User: What is the target, and where on it does the binder sit?

Reply: It is an SRPBCC domain-containing protein from Actinomycetota, possibly one domain of a larger chain. The site combines a helical face with neighbouring strands and loops. All structures and effects of sequence changes discussed here are computational predictions, not measurements.

User: The target sequence is: MGDRRRAPGRAGRSRRAREGRGEVSTDGTAAIELERHIAARPETVFSYLTDPARFARWQGIDAELDPRPGGAFRFRTTAHPHYVASGRYVEVEAPTRIVFTWGWEDSPDLGEAQQGLPPGSSTVEVDLVADGDGTLLRLRHSGLPSETACRFHTTGWETTLNLVLADLSG

The starting design, a 74-residue minibinder, is: MWEELKERIRRAIRSAKTADQALVIALVELAKNLPGKSLYFPVQGAVSAAIDDDTTLEEVFEIFAEAVEKQLAQ

Predicted starting complex, target first:
């Protein structure tokens, strides 16, 4: 790594600050942020992130969820191919905040957007704020290796959050 | 089957404000209507790699439909 990366390059790349898309950090990783209003109380929304039965309705099956700092976070995607995502919980403050790490276990079928993101290598922060009769969910997923990874994970989170909304309506 | 879903997706994408939102809408429709869900991740991956902020809603639809049709041909 040369010294030139420290002084000039970041200022000249002002197109980083894009709403609704990932931002590239100074270490070359990127982050995404999203918000969603969910018509359920924070306690209910929190349970979709910590209870294997509810987790299976939006994210994945065979979930190993130990929702406490250092506890296991691992599941197999419901959608095909059945990839395995895993990491650990970092913060668990029921019902308002949860932080866990995220990555994809190795598979011959991993797509470009998942490559370079091994288990535990990225961080997902979720804040649940009471908002009338519902919850404003705020999610930040950081440590992503590319804009393609950011788009994949943004659309993935948005899609699976829509499955939460559908489940709550039913 | 696919042709009916394809038209439903075309209509649903009209409500999107961005290319990413259009992809989300299309993926939700795909997930709701495909038993076995064998197409989901390959389609999501292919479209995510092909679009950007400047991609129009019509272009997202065409890219999405092509990705699904490629998977169905396998």
């Amino acid at each position: 790594m040369g010294d030139r990366r420290r002084a000039p390059g970041r200022a000249g790349r002002s197109r980083r600050a894009r709403e609704g898309r990932g931002e590239v950090s100074t270490d070359g990783t990127a982050a995404i942020e999203l918000e969603r209003h969910i018509a359920a109380r924070p306690e209910t929304v929190f349970s979709y992130l910590t209870d294997p039965a509810r987790f299976a309705r939006w994210q994945g099956i065979d979930a190993e969820l130990d929702p406490r700092p250092g506890g296991a976070f691992r599941f197999r995607t419901t959608a095909h191919p059945h990839y395995v995502a895993s990491g650990r919980y970092v913060e668990v403050e029921a019902p308002t905040r949860i932080v866990f790490t995220w990555g994809w276990e190795d598979s011959p079928d991993l797509g470009e957007a998942q490559q370079g993101l091994p288990p535990g290598s990225s961080t997902v922060e979720v804040d649940l704020v009471a908002d009338g009769d519902g919850t404003l969910l705020r999610l930040r997923h950081s440590g992503l290796p590319s804009e393609t990874a950011c788009r994949f994970h943004t659309t993935g989170w948005e899609t699976t959050l829509n499955l939460v909304l559908a489940d709550l309506s039913g | 089957m696919w042709e009916e879903l394809k038209e439903r997706i075309r209509r649903a994408i009209r409500s999107a404000k961005t290319a990413d939102q259009a992809l989300v809408i299309a993926l939700v429709e795909l997930a709701k209507n495909l038993p076995g869900k064998s197409l989901y991740f390959p389609v999501q991956g292919a479209v995510s790699a092909a679009i950007d902020d400047d991609t129009t809603l019509e272009e997202v639809f065409e890219i999405f439909a092509e990705a699904v049709e490629k998977q169905l041909a396998q």

How do they meet?

Reply: The binder's second helix lies along the target's Thr155, Glu158, Thr159 and Asn162, while its Asp20 forms a salt bridge with target Arg151. Its third helix reaches the target's Thr77, Pro81, Tyr83 and Phe152. Each trial alters the current lead, the best design so far, and is compared with it.

User: Trial 1 changes the binder's phenylalanine 41 to glutamate. What happens?

Reply: Phe41 rests against the target's Thr77, Tyr83 and Phe152. The substitution is predicted to weaken binding greatly, and no reliable pose emerges. A charged carboxylate is probably a poor replacement for a ring nestled among aromatic side chains. The starting design remains the current lead.

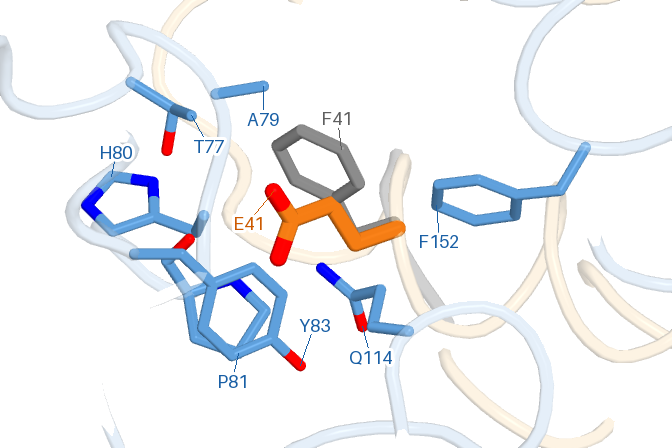
Phenylalanine 41 to glutamate, overlaid on the earlier pose near target Thr77, Tyr83 and Phe152, with the old side chain gray, the new one orange and target residues blue. Here and below, any dashes link polar atoms that lie close in one sampled model; the text goes by what most predictions agree on, which may be fewer bonds.

User: What about trial 2, isoleucine 51 to glutamate?

Reply: Ile51, in a binder loop, leans on target Arg151 and hydrogen bonds to it through the backbone. Predicted binding is much weaker, with no dependable placement of the binder, so Ile51 stays. Glutamate might seem a natural partner for arginine, but isoleucine's nonpolar bulk may be what holds this loop in position.

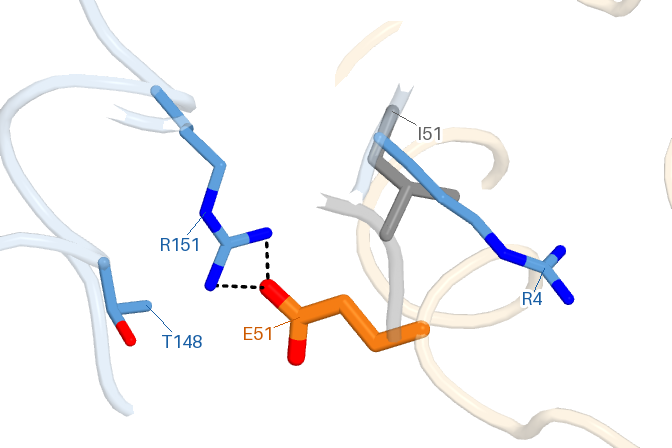
Isoleucine 51 to glutamate, with target Thr148 and Arg151.

User: Trial 3 takes valine 24 to glutamate.

Reply: Val24, on the second helix, touches target Thr155 and Glu158. This substitution is predicted to weaken binding severely and is dropped. The complex has no trustworthy arrangement to inspect, but a longer, polar side chain may fit badly between the helices, and its charge could repel Glu158.

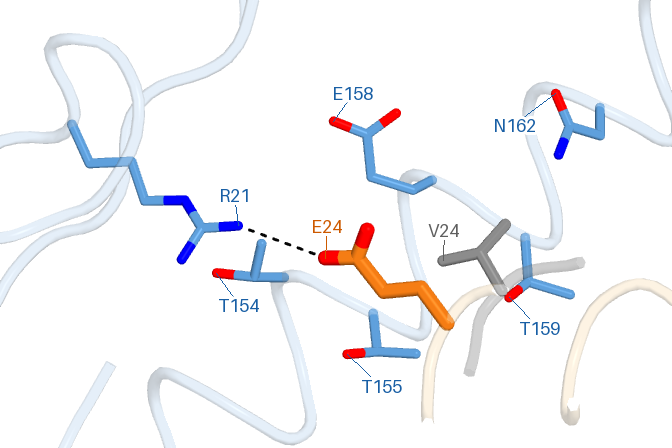
Valine 24 to glutamate, with target Thr155, Glu158 and Thr159.

User: And glycine 45 to glutamine, in trial 4?

Reply: Gly45, on the third helix, only grazes target Phe152. Glutamine is predicted to strengthen binding, and this design becomes the current lead. Gln45 hydrogen bonds to target Gln114 and lies against Phe152. It likely fills space that glycine leaves empty, with an amide that reaches a polar partner.

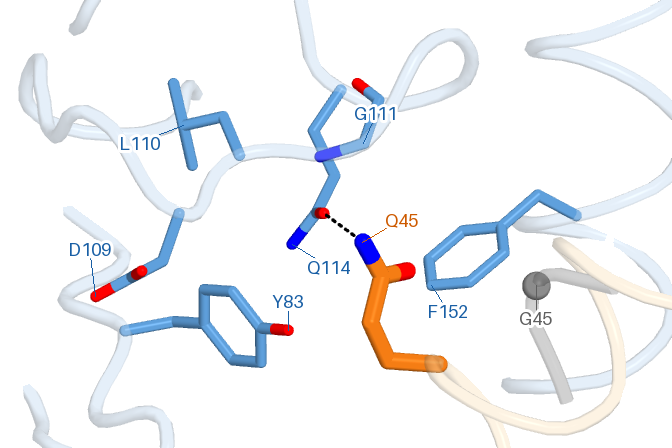
Glycine 45 to glutamine, with target Tyr83, Gln114 and Phe152.

User: Trial 5 swaps arginine 8 to lysine. How does it fare?

Reply: Arg8 sits on the first helix and makes no lasting contact with the target. Binding is predicted to strengthen, so Lys8 joins Gln45 in the current lead. Lysine makes no lasting contact either, but the binder shifts and its Ser38 now meets target Thr78. The contacts do not explain how this distant change has its effect.

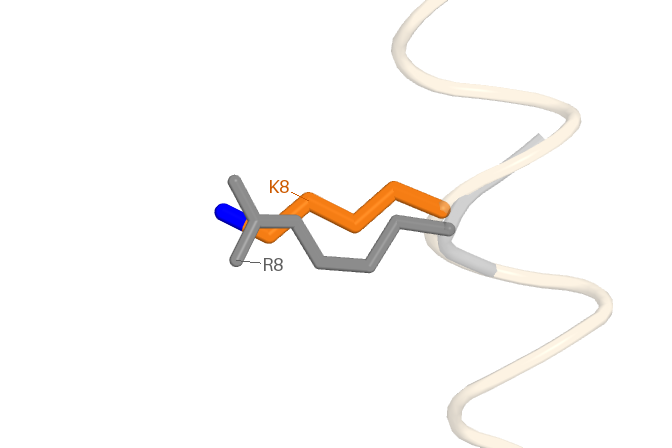
Arginine 8 to lysine, with no target residue near enough to draw.

User: In trial 6, lysine 17 to glutamate?

Reply: Lys17 is a loop residue with no steady partner on the target. The prediction is a large weakening of binding, so lysine is retained. Glu17 also lacks a partner, yet the binder moves. Its Phe41 gains contact with Ala79 and Phe152, while its Ser38 leaves Thr78 and its Tyr40 loses a hydrogen bond to the backbone of target Trp58. The charge reversal may act indirectly, though the cause is unclear.

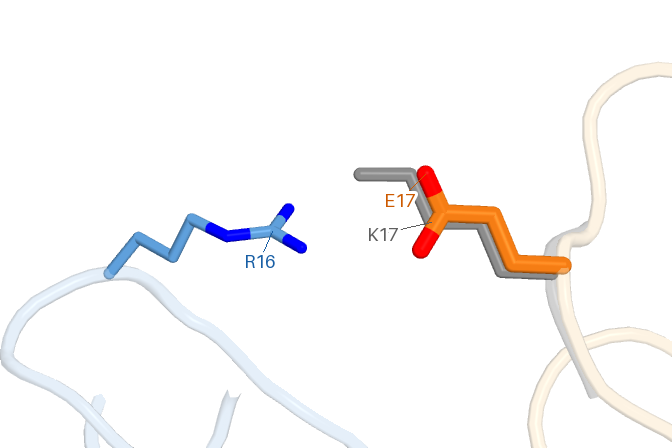
Lysine 17 to glutamate near target Arg16, with the old binder overlaid on the new pose.

User: What does lysine 32 to histidine do in trial 7?

Reply: In the current lead, Lys32 on the second helix touches target Ala166. Histidine is predicted to weaken binding sharply and is not kept. His32 has no stable contact, and the binder repositions. Despite some new contacts from the third helix, its Leu27 comes off Thr159, its Ala31 off Leu163 and its Ser38 off Thr78. Lysine's long, flexible chain may help seat this end of the helix.

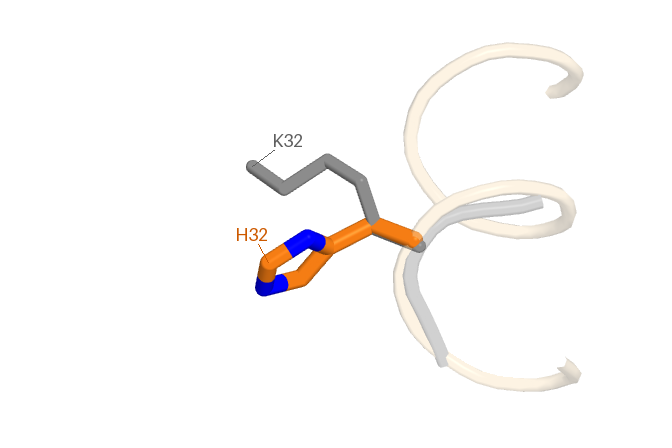
Lysine 32 to histidine, with the old binder overlaid on the new pose and no target residue near enough to draw.

User: Trial 8 is aspartate 52 to leucine.

Reply: Asp52, in the loop beside Ile51, just brushes target Arg151. With leucine, predicted binding falls steeply and the binder finds no convincing position, so the current lead stands. That faint contact hardly explains the loss. Aspartate may shape the loop or offer a favourable charge near the arginine.

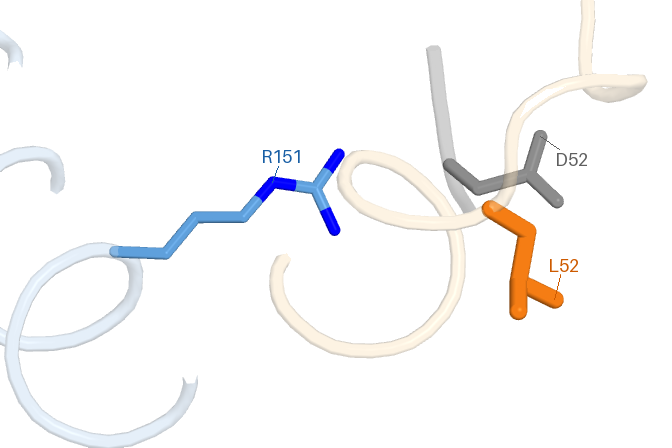
Aspartate 52 to leucine, overlaid on the earlier pose beside target Arg151.

User: How about trial 9, valine 24 to histidine?

Reply: Val24 still sits against target Thr155 and Glu158. Histidine is predicted to weaken binding heavily, again leaving the pose uncertain, and valine stays. Since a mostly neutral ring fares badly just as glutamate does, charge is unlikely to be the whole reason. Both are larger and more polar than valine, which suggests a snug spot suited to a compact, nonpolar residue.

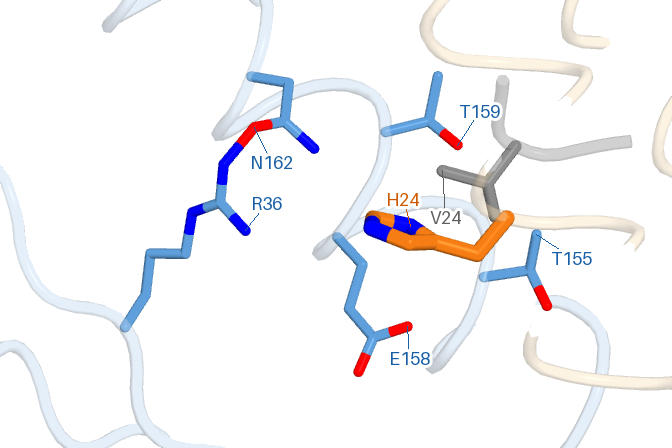
Valine 24 to histidine, with target Thr155, Glu158 and Thr159.

User: Trial 10 changes leucine 23 to tyrosine.

Reply: Leu23, on the second helix, contacts target Thr155. Far weaker binding is predicted, and the substitution is discarded. No clear binding arrangement appears, but a rigid ring with a hydroxyl may be too long for the space that leucine occupies.

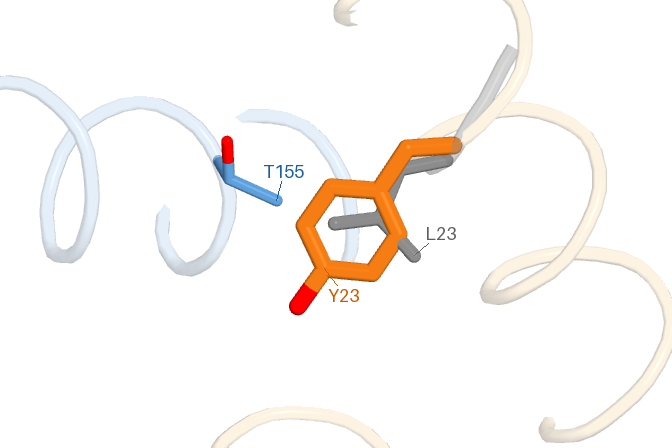
Leucine 23 to tyrosine, overlaid on the earlier pose beside target Thr155.

User: And leucine 27 to tryptophan in trial 11?

Reply: Leu27 lies against target Thr159. Tryptophan is predicted to weaken binding considerably, so leucine remains. Trp27 still touches Thr159, but the binder is displaced. Its Phe41 and Ser48 gain contact with Phe152, while its Asp20 stops pressing on Arg151, its Val28 leaves Thr159 and its Ser38 leaves Thr78. The bulky indole probably pries the second helix from its seat.

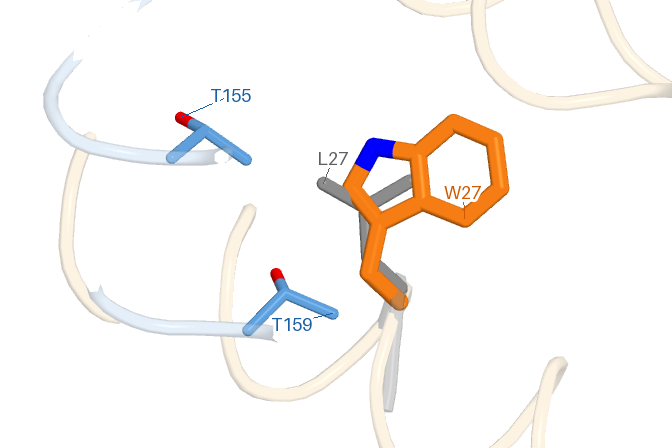
Leucine 27 to tryptophan near target Thr155 and Thr159, with the old binder overlaid on the new pose.

User: What comes of tyrosine 40 to leucine in trial 12?

Reply: Tyr40, on the third helix, currently hydrogen bonds to the backbone of target Trp58 and touches Thr160 and Leu163. The substitution is predicted to strengthen binding and enters the current lead. Leu40 rests on target Gln59, and binder Phe41 now reaches Trp104, although Gln45 loses its contacts with Tyr83 and Asp20 no longer presses on Arg151. The smaller side chain may let Phe41 settle further among the aromatic residues, outweighing the lost hydrogen bonds.

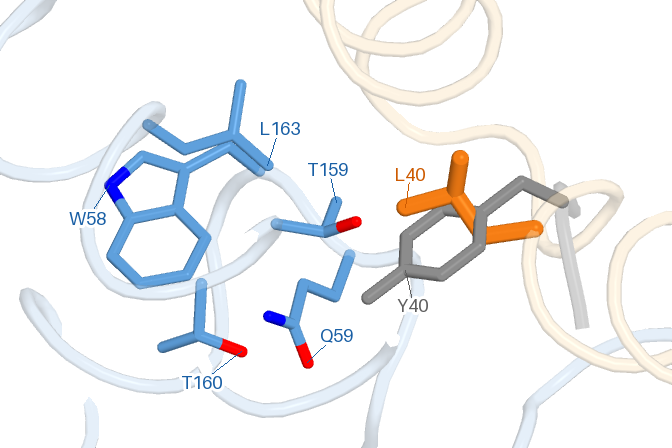
Tyrosine 40 to leucine, with target Trp58, Gln59, Thr160 and Leu163.

User: Trial 13 turns serine 38 to glycine.

Reply: Ser38, in the loop before the third helix, now contacts target Gly60. Stronger binding is predicted, and Gly38 is carried forward. It only skims the target's Gln59, Gly60, Thr78 and Ala79, but binder Gly36 gains a backbone-to-backbone hydrogen bond with Arg57. Glycine's small size and flexibility plausibly let the loop draw closer.

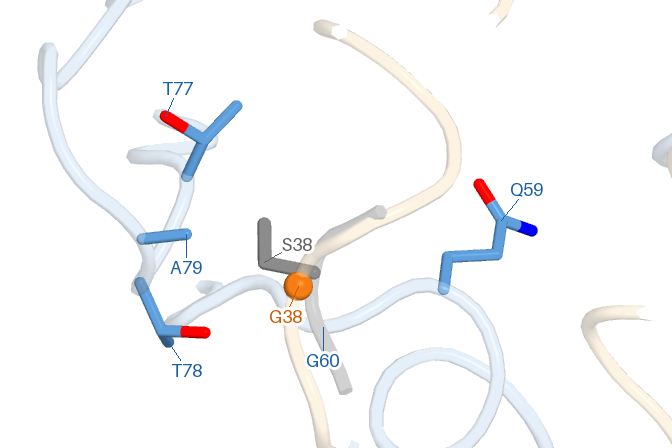
Serine 38 to glycine, with target Gln59, Gly60, Thr78 and Ala79.

User: What about glutamine 45 to tyrosine, trial 14?

Reply: Gln45 holds its hydrogen bond to target Gln114. Tyrosine is predicted to weaken binding, so glutamine keeps its place. Tyr45 lies against Gly111 and Phe152 but does not make that bond. Together with the glycine comparison, this suggests that reaching Gln114 matters more than simply filling the space.

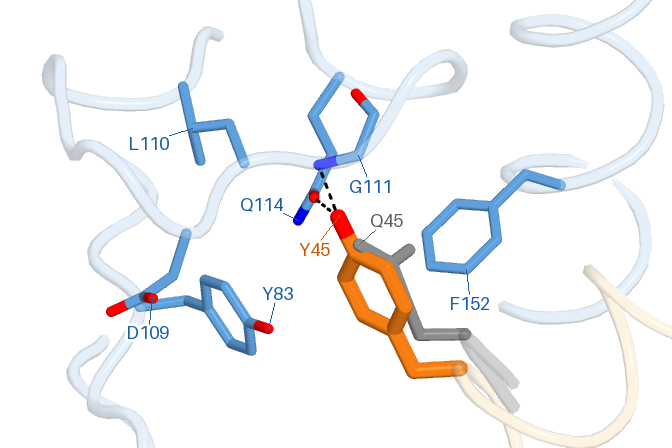
Glutamine 45 to tyrosine, with target Gly111, Gln114 and Phe152.

User: Trial 15 is lysine 37 to arginine.

Reply: Lys37, a loop residue, lightly touches target Thr78 and Ala79. Predicted binding is essentially unchanged, and the current lead keeps lysine. Arg37 only grazes Ala79, so exchanging one long, positive side chain for another at this edge seems to matter little.

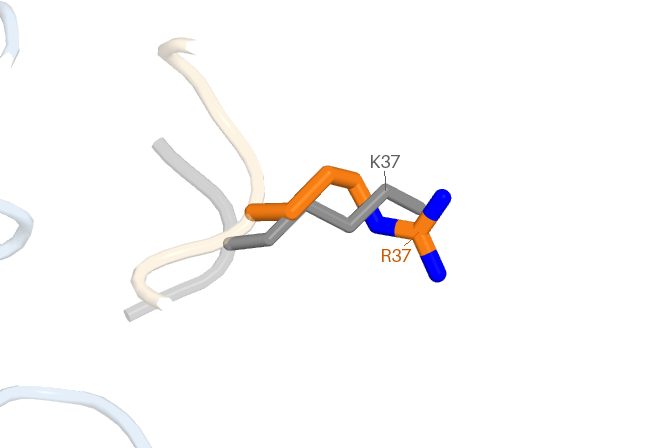
Lysine 37 to arginine, with no target residue near enough to draw.

User: Which design is best overall?

Reply: The design from trial 13, which combines arginine 8 to lysine, serine 38 to glycine, tyrosine 40 to leucine and glycine 45 to glutamine. It is predicted to bind far more strongly than the starting design, with a confidently modelled interface.

Its sequence is: MWEELKEKIRRAIRSAKTADQALVIALVELAKNLPGKGLLFPVQQAVSAAIDDDTTLEEVFEIFAEAVEKQLAQ

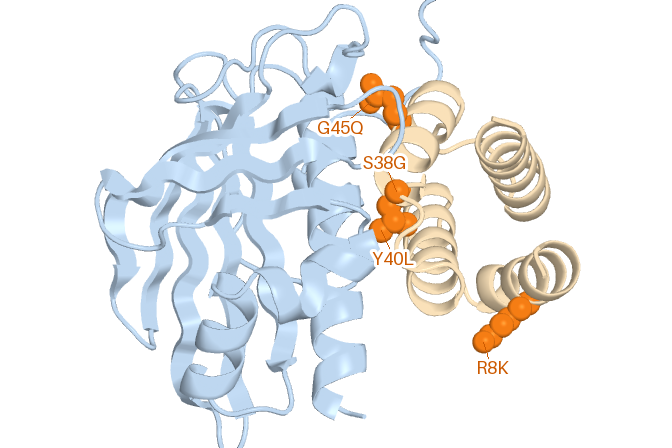
The whole final complex, with the target pale blue, the binder pale orange and side chains that differ from the start as orange spheres.

User: So what does this target want from a binder?

Reply: The predictions favor an aromatic anchor, binder Phe41, among the target's Thr77, Tyr83, Trp104 and Phe152. Along the target helix they favor modest aliphatic side chains: binder Leu23, Val24 and Val28 against Thr155, Glu158 and Thr159, with Leu27 kept alongside, and Ala31 and the long chain of Lys32 against Leu163.

Polar contacts surround this core. Binder Asp20 and the backbone of Ile51 engage Arg151, Gln44 bonds to the backbone of Phe152, and Gln45 bonds to Gln114. Near the target's Arg57 to Gly60, smaller residues are favored, with leucine at binder position 40 and glycine at 38, where the loop brings Gly36 into a backbone bond.

The predictions disfavor glutamate in place of the binder's nonpolar residues at 24, 41 and 51, and rings at 23, 24, 27, 32 and 45. They also argue against glutamate at 17 and leucine at 52, even though the original residues there make little or no contact with the target.